Nanobody design against a Ruminococcus DUF2577 family protein

A leucine on a loop of the target, a DUF2577 family protein from Ruminococcus, marked the site where CDR2 and CDR3 of the starting nanobody converged. The site also included a tyrosine and a phenylalanine on strands, a glutamate on a helix and a lysine next to the leucine.

Target sequence: MSDASSIKALFQSLIPSQLSIITARVTSASPLKCVSCNNEKLQISSGSLIVPNHLKKHTETVNFFIDNKNYKDVKMTIDSSLKVNDIVLLLYLEQKSKFLVIGKGG

Starting nanobody: QVQLVESGGGLVQSGDSLRLSCTASGRDFGLFLMGWYRQAPGKRRELVADIFPDGDTNYADSVKGRFTISRDNTKDTVYLQMNSLKPEDTAVYYCNALRLRTMADYWGKGTQVTVSS

The two are predicted to dock like this:
């Protein structure tokens, strides 16, 4: 899985027809809060959200090749942090009573 | 299937308190997002308060500090304690149960609350 779109496709193929992935709009970044796009009264606070690491500021170690030179073990800072007005895809994990942020939408 | 029966509505004076109850029939009450909505004549139905399976709550700004939602999973019942009632709180109050895994929801038939000045 290389991105959030690939993860969404995998989860969608495994979810029974009565399960749904909801879209929500981020209303606050710190603390994280969002509201369902389809049910404006469904408000979700940070304590009920699980954010995977790739949607937070993080570093990755990469190798690349530019102008016939190899660059190895370069640290790249990636900031995919959620921002106000971002659209997110949520899956409710009933056993944990938490919403998993699957990825950013559209 | 979940059936919801509200009770506790009535006619009261401004400043009074009422406690609404909603008893659910069916399975898995503790897994539902339970909520109270209200609708006054000529107005859209609005969320008053809800309570998540993990105990997290939300309130409409107009009722914050005056109303308290709670649940008793042993009695399959959600409550709305309404204090310092105002004429603007006059509405039919509806209980809602939402299964968050599927987004399937169920509604009660409502109970009338009337607050006279």
């Amino acid at each position: 899985m290389s991105d959030a779109s690939s993860i969404k496709a995998l989860f969608q193929s495994l979810i029974p027809s009565q399960l749904s992935i909801i879209t929500a709009r981020v209303t606050s970044a710190s603390p994280l809060k969002c509201v369902s796009c389809n049910n404006e009264k469904l408000q979700i606070s940070s304590g009920s959200l699980i954010v995977p690491n790739h949607l937070k500021k993080h570093t990755e170690t990469v190798n690349f090749f530019i102008d016939n030179k190899n660059y190895k073990d370069v640290k790249m800072t990636i900031d995919s942090s959620l921002k106000v007005n971002d659209i997110v895809l949520l899956l409710y994990l009933e056993q944990k009573s938490k919403f998993l942020v699957i990825g950013k939408g559209g | 299937q979940v059936q919801l029966v509200e009770s506790g509505g009535g006619l009261v004076q401004s400043g009074d308190s009422l406690r609404l109850s909603c008893t659910a029939s069916g399975r898995d009450f503790g897994l539902f997002l339970m909520g109270w909505y209200r609708q006054a004549p000529g107005k859209r139905r609005e969320l008053v308060a809800d309570i998540f399976p993990d105990g997290d709550t939300n309130y409409a700004d107009s009722v914050k500090g005056r109303f308290t939602i709670s649940r008793d999973n042993t009695k399959d019942t959600v409550y709305l304690q309404m204090n310092s009632l105002k004429p603007e709180d006059t509405a039919v109050y509806y209980c809602n149960a939402l299964r968050l895994r599927t987004m399937a929801d169920y509604w009660g038939k409502g109970t009338q609350v009337t607050v006279s000045s």

All structures and outcomes here came from computed predictions of the interface, with no affinity ever measured. Each step was made on the best design so far, called the template, and compared with it. Numbering is sequential along each chain and follows no antibody scheme.

1. The D56T variant, in CDR2, was a keeper, predicted to bind the target better. The aspartate had hydrogen-bonded to target S45, whereas the threonine bonded to target S48, and binder L47 lost its framework contact with target K41. A neutral side chain may have suited this serine-lined patch better than a charged one. The variant became the template.

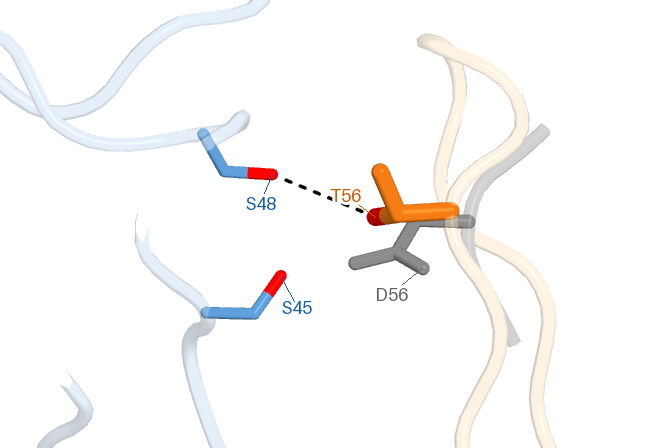
D56T beside target S45 and S48, with the old side chain in gray, the new one in orange and target residues in blue. Dashes in these pictures mark polar contacts in a single prediction; some don't hold up in repeat predictions, and the text doesn't count them.

2. The outcome of P53Q, in CDR2, was a large loss of predicted binding. The proline had only grazed target Y92 and S97, yet with glutamine the nanobody could not be placed reliably. Such light contact did not explain the loss, though the rigid proline may have held the loop in shape. The template kept P53.

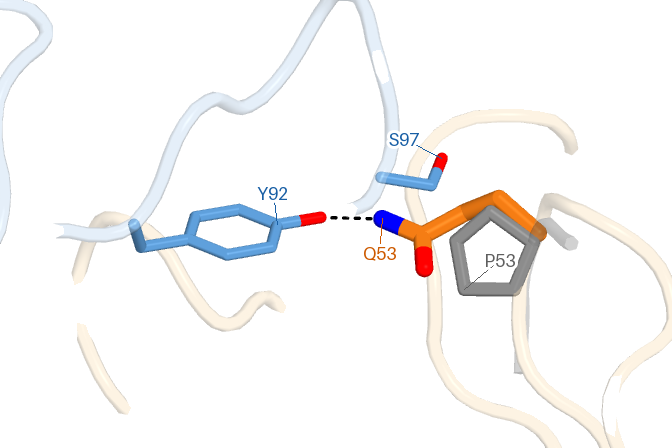
P53Q with target Y92 and S97.

3. Basically, L100P in CDR3 left predicted binding where it was. Proline lay against target L42, Y92 and F99, the same hydrophobic patch that leucine had covered. Binder L33, F52 and P53 picked up contacts with target L42, I44 and S97, respectively, but these brought no clear benefit, and the template stayed as it was.

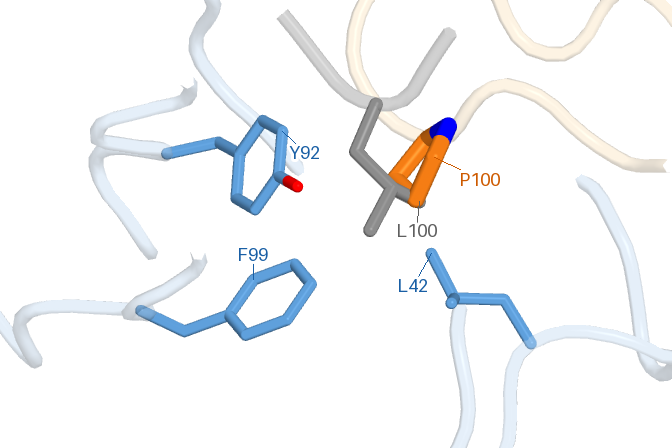
L100P with target L42, Y92 and F99.

4. The G30S+T56V+L100P variant was a keeper, expected to bind better. Position 30, in CDR1, had no lasting target contact before or after. V56 gave up the hydrogen bond to target S48 and only skimmed the surface, while P100 covered the hydrophobic patch. Binder L33 gained contact with target L42, and binder P53 and D54 with target S97, while binder N58 lost its bond to the backbone of target Q43. This step alone could credit no single mutation, and all three entered the template.

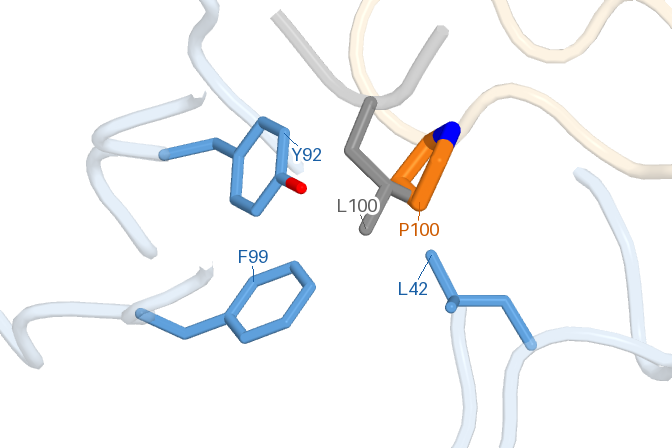
L100P, one mutation of this step, with target L42, Y92 and F99.

5. The outcome of R99S+R101L+M103V, all in CDR3, was a steep fall in predicted binding, with no dependable placement on the target. Both arginines had formed salt bridges with target E94, and R101 had also engaged target S17, Q18, S20 and Y92. M103 had rested on target I22 and L42. Removing both positive charges and shortening the methionine plausibly undid much of this, but the effects could not be separated. None was carried forward.

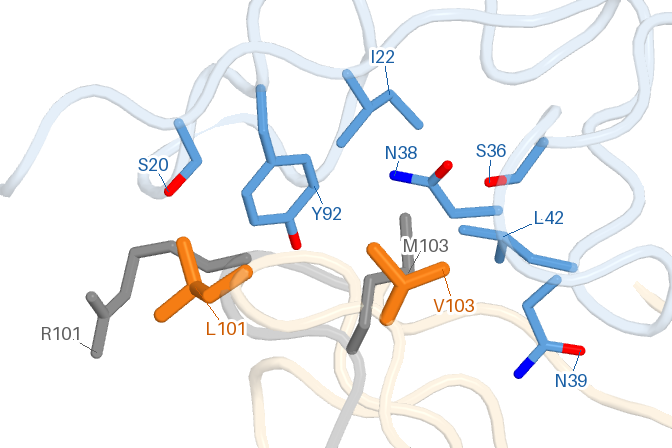
R101L and M103V with target S20, I22, N39, L42 and Y92 among the residues drawn.

6. P100W pushed modelled binding sharply downward. Proline had fitted against target L42, Y92 and F99, and no convincing complex emerged with tryptophan. Since leucine had also fitted there, the likely problem was the bulk of the indole ring. The template was unchanged.

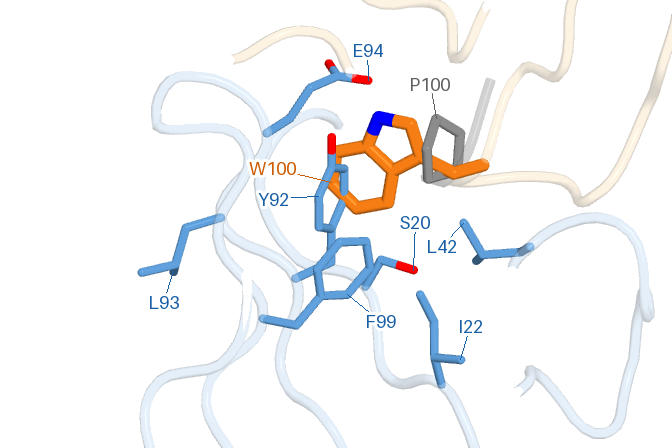
P100W laid onto the earlier design's pose, among target residues including I22, L42, Y92 and F99.

7. The D54P+P100G+R101E variant was dropped, as it was predicted to bind far worse and had no trustworthy pose. Binder D54 had touched target S97 and paired with target K98, P100 had covered the hydrophobic patch, and R101 had paired with target E94. The mutations removed an acid facing a lysine, stripped away a packing ring and put a negative charge near a glutamate. Any of these could have contributed.

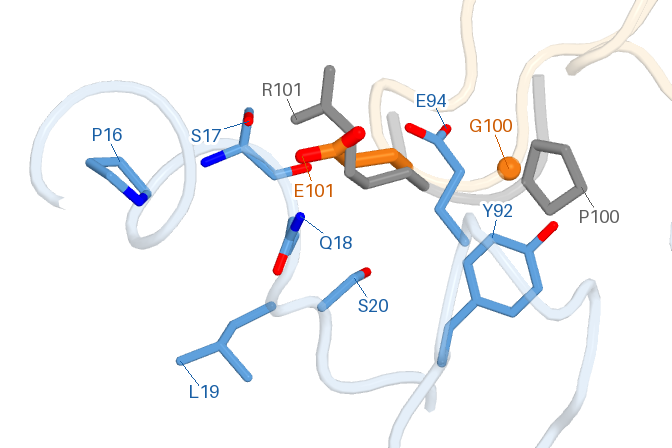
R101E and P100G laid onto the earlier design's pose, with target P16 to S20, Y92 and E94.

8. The outcome of P100L, a return to the starting residue, was a loss of predicted binding. Leucine still reached target L42, Y92 and F99, but binder L33 came away from target L42, and binder P53 and D54 from target S97. New hydrogen bonds, from binder D54 to target S48 and between the backbones of binder R101 and target S20, did not compensate. The compact proline may have let neighbouring loops settle closer. Because the swap had been neutral in step 3, its benefit apparently depended on S30, V56 or both. P100 stayed.

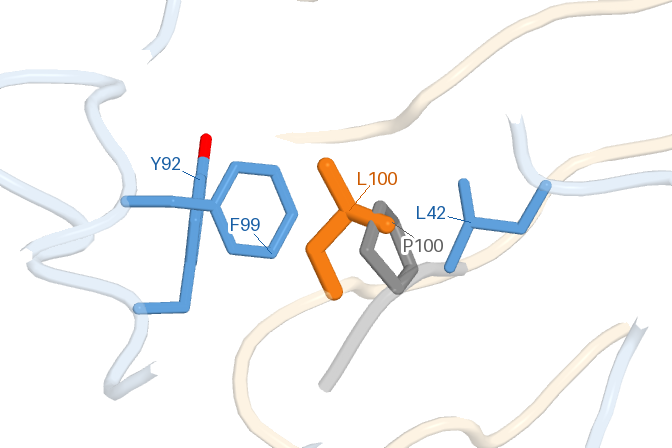
P100L with target L42, Y92 and F99.

9. L31P, in CDR1, moved predicted binding neither up nor down. Proline leaned on target E94 as leucine had. Binder V56 gained contact with target G47, and binder N58 bonded to target Q43 and S45, while binder M103 and D105 lost packing against target I22 and K41, respectively. Gains in CDR2 may have offset losses in CDR3, and the template kept L31.

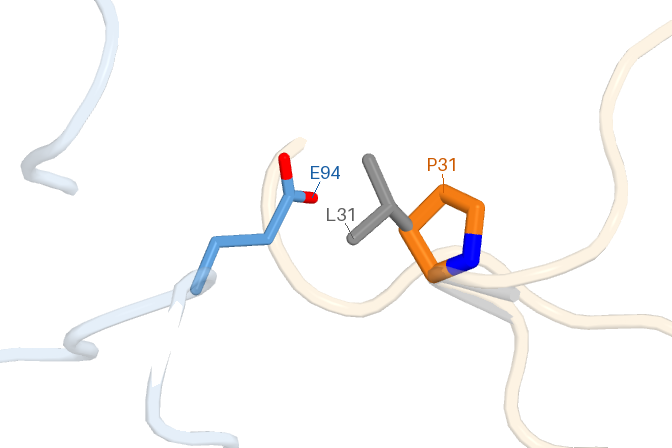
L31P with target E94.

10. The L31N variant was one to drop, expected to bind the target worse. Asparagine still lay against target E94. Binder P53 lost its contact with target S97, although binder F52, D54 and V56 gained contacts with target I44, S48 and G47, respectively. These shifts did not clearly explain the result. With leucine and proline both accepted, the cost may have come from partly burying a polar amide.

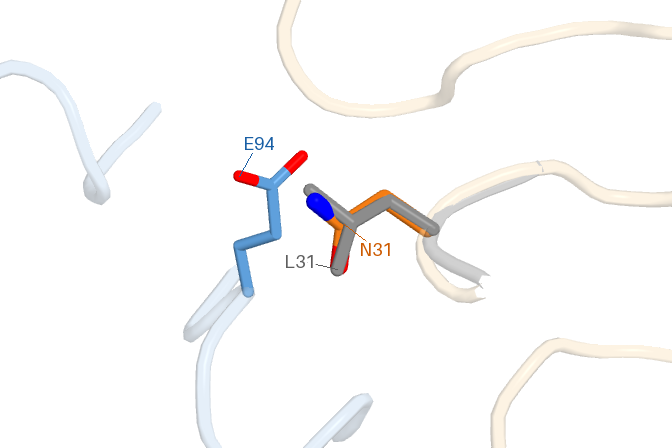
L31N with target E94.

11. The outcome of F52V, in CDR2, was a large loss of computed binding. The phenyl ring had spanned target L42 and F99, and with valine the nanobody found no reliable position. Valine, though hydrophobic, was probably too short to cover that surface. F52 was retained.

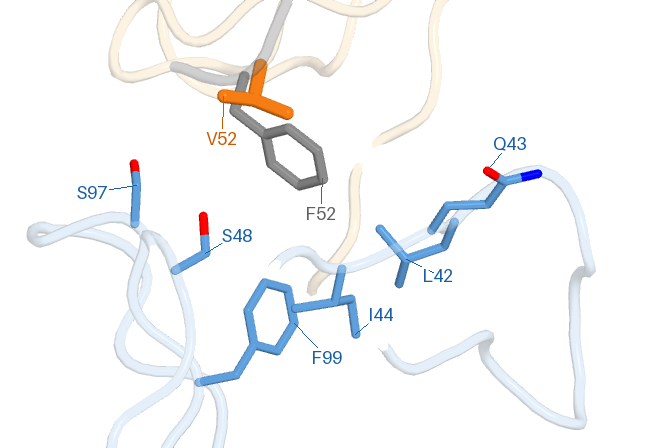
F52V with target L42, Q43, I44, S48, S97 and F99.

12. Basically, L31W made no difference to predicted binding. Tryptophan kept the contact with target E94 and extended to target Q95, and binder N58 gained a hydrogen bond to target S45. Position 31 seemed to have room for largely nonpolar side chains of very different sizes, without rewarding extra bulk. The mutation was not adopted.

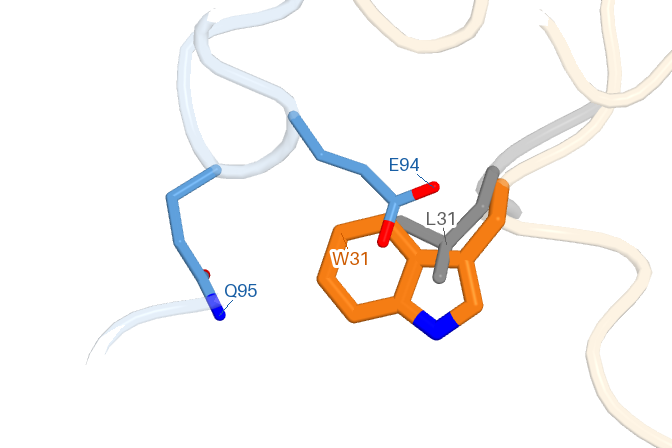
L31W with target E94 and Q95.

13. The A104E variant, in CDR3, brought no predicted gain and no loss. Neither residue made lasting contact with the target, so the added charge probably faced solvent. Binder D105 stopped packing against target K41 at no evident cost. The template kept A104.

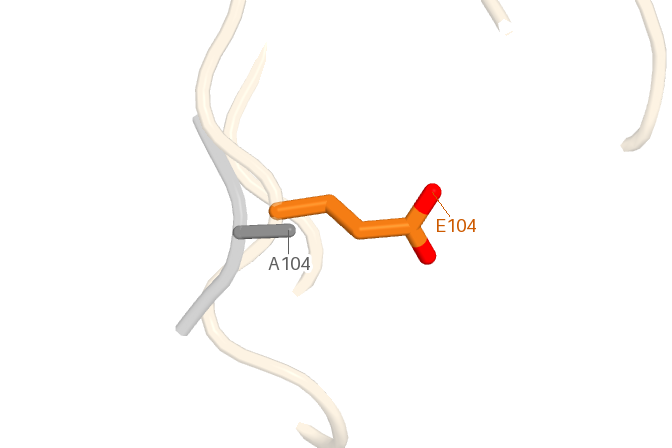
A104E, with no target residue near enough to be drawn.

14. The outcome of N96A, at the base of CDR3, was no real change in modelled binding. Asparagine had rested against target K41, which alanine hardly reached, and binder Y37 also lost its contact with that lysine. Packing around target K41 therefore appeared at least partly dispensable. The template was left alone.

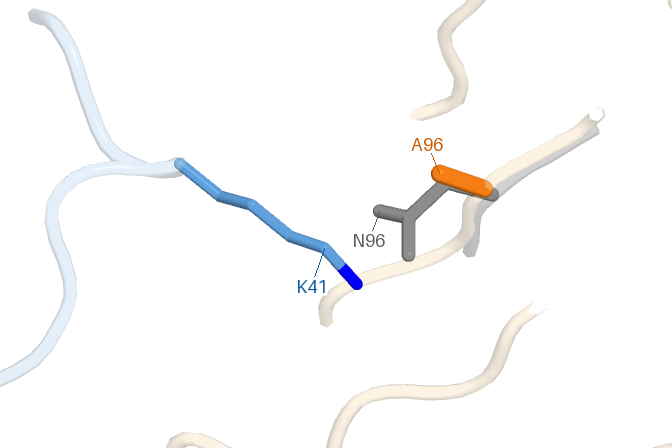
N96A with target K41.

15. L33R, in CDR1, pushed predicted binding upward. Leucine had lain against target L42, whereas the longer arginine hydrogen-bonded to the backbone of target K41. Binder N58 gained a bond to target S45, and binder M103 took over from binder L98 against target N39, adding a hydrogen bond from its own backbone. Polar anchoring along this target loop may have been worth more than another contact with the already well-covered L42. The variant became the template.

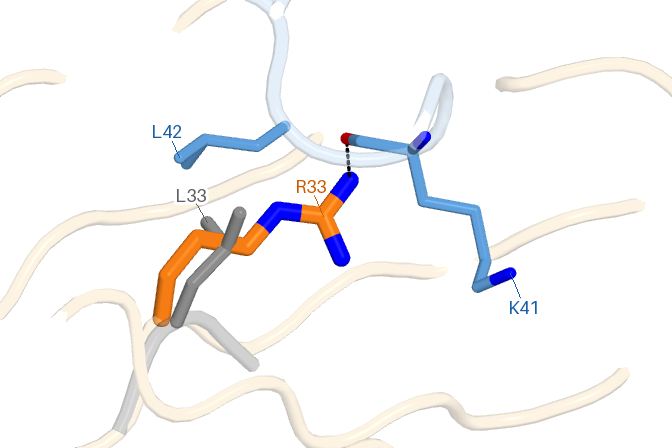
L33R with target K41 and L42.

16. The D50L+F52W+L98E variant was dropped, with far worse predicted binding and no credible bound arrangement. Binder D50 had only brushed target Q43, but F52 had covered target L42 and F99, and binder L98 had sat against target K41 and L42. A larger ring may have crowded the patch, or a carboxylate may have been poorly tolerated beside it. No one mutation could be blamed.

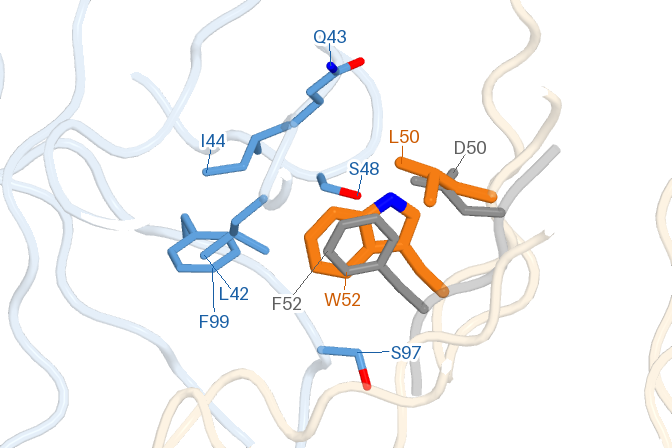
F52W and D50L with target L42, Q43, I44, S48, S97 and F99.

17. The outcome of R99W, in CDR3, was a loss of predicted binding. The salt bridge to target E94 became a neutral hydrogen bond. Binder P100 lost contact with target L42, and binder R101 lost its hold on target Y92 and the S17 backbone, while its own backbone gained a bond to target S20. Both the missing charge and the ring's disturbance of the loop may have mattered. R99 stayed.

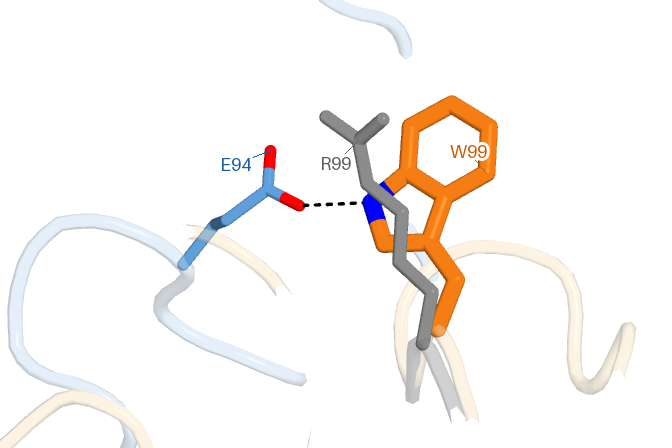
R99W with target E94.

The best design overall was the template from step 15, which carried G30S+L33R+D56V+L100P relative to the start. It was predicted to bind far better than the starting nanobody, and its interface was modelled with moderate confidence.

Final nanobody: QVQLVESGGGLVQSGDSLRLSCTASGRDFSLFRMGWYRQAPGKRRELVADIFPDGVTNYADSVKGRFTISRDNTKDTVYLQMNSLKPEDTAVYYCNALRPRTMADYWGKGTQVTVSS

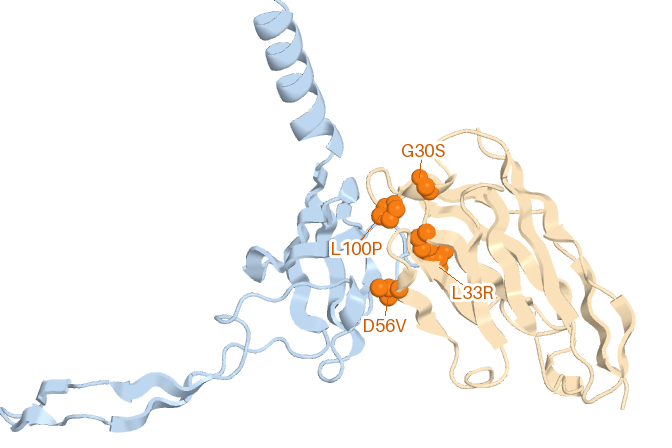
The whole final complex, with the target in pale blue, the binder in pale orange and the side chains that differ from the start as orange spheres.

The predictions favored a binder that covered target L42, Y92 and F99 with closely fitted nonpolar side chains. That meant phenylalanine at binder position 52 and, in the later templates, proline at 100, supported by binder L98 and M103. Around this core they favored arginine at 33 to reach the backbone of target K41, proline at 53 and a small neutral residue at 56. Arginines at binder positions 99 and 101 paired with target E94, and binder D54 with target K98, although R101 and D54 were only ever changed alongside other residues. Binder position 31 accepted several nonpolar residues, and 96 and 104 tolerated the mutations tried. The predictions argued against tryptophan at 99 or 100, valine at 52, glutamine at 53, asparagine at 31, and combinations that disrupted the hydrophobic cover or the charge pairs around it.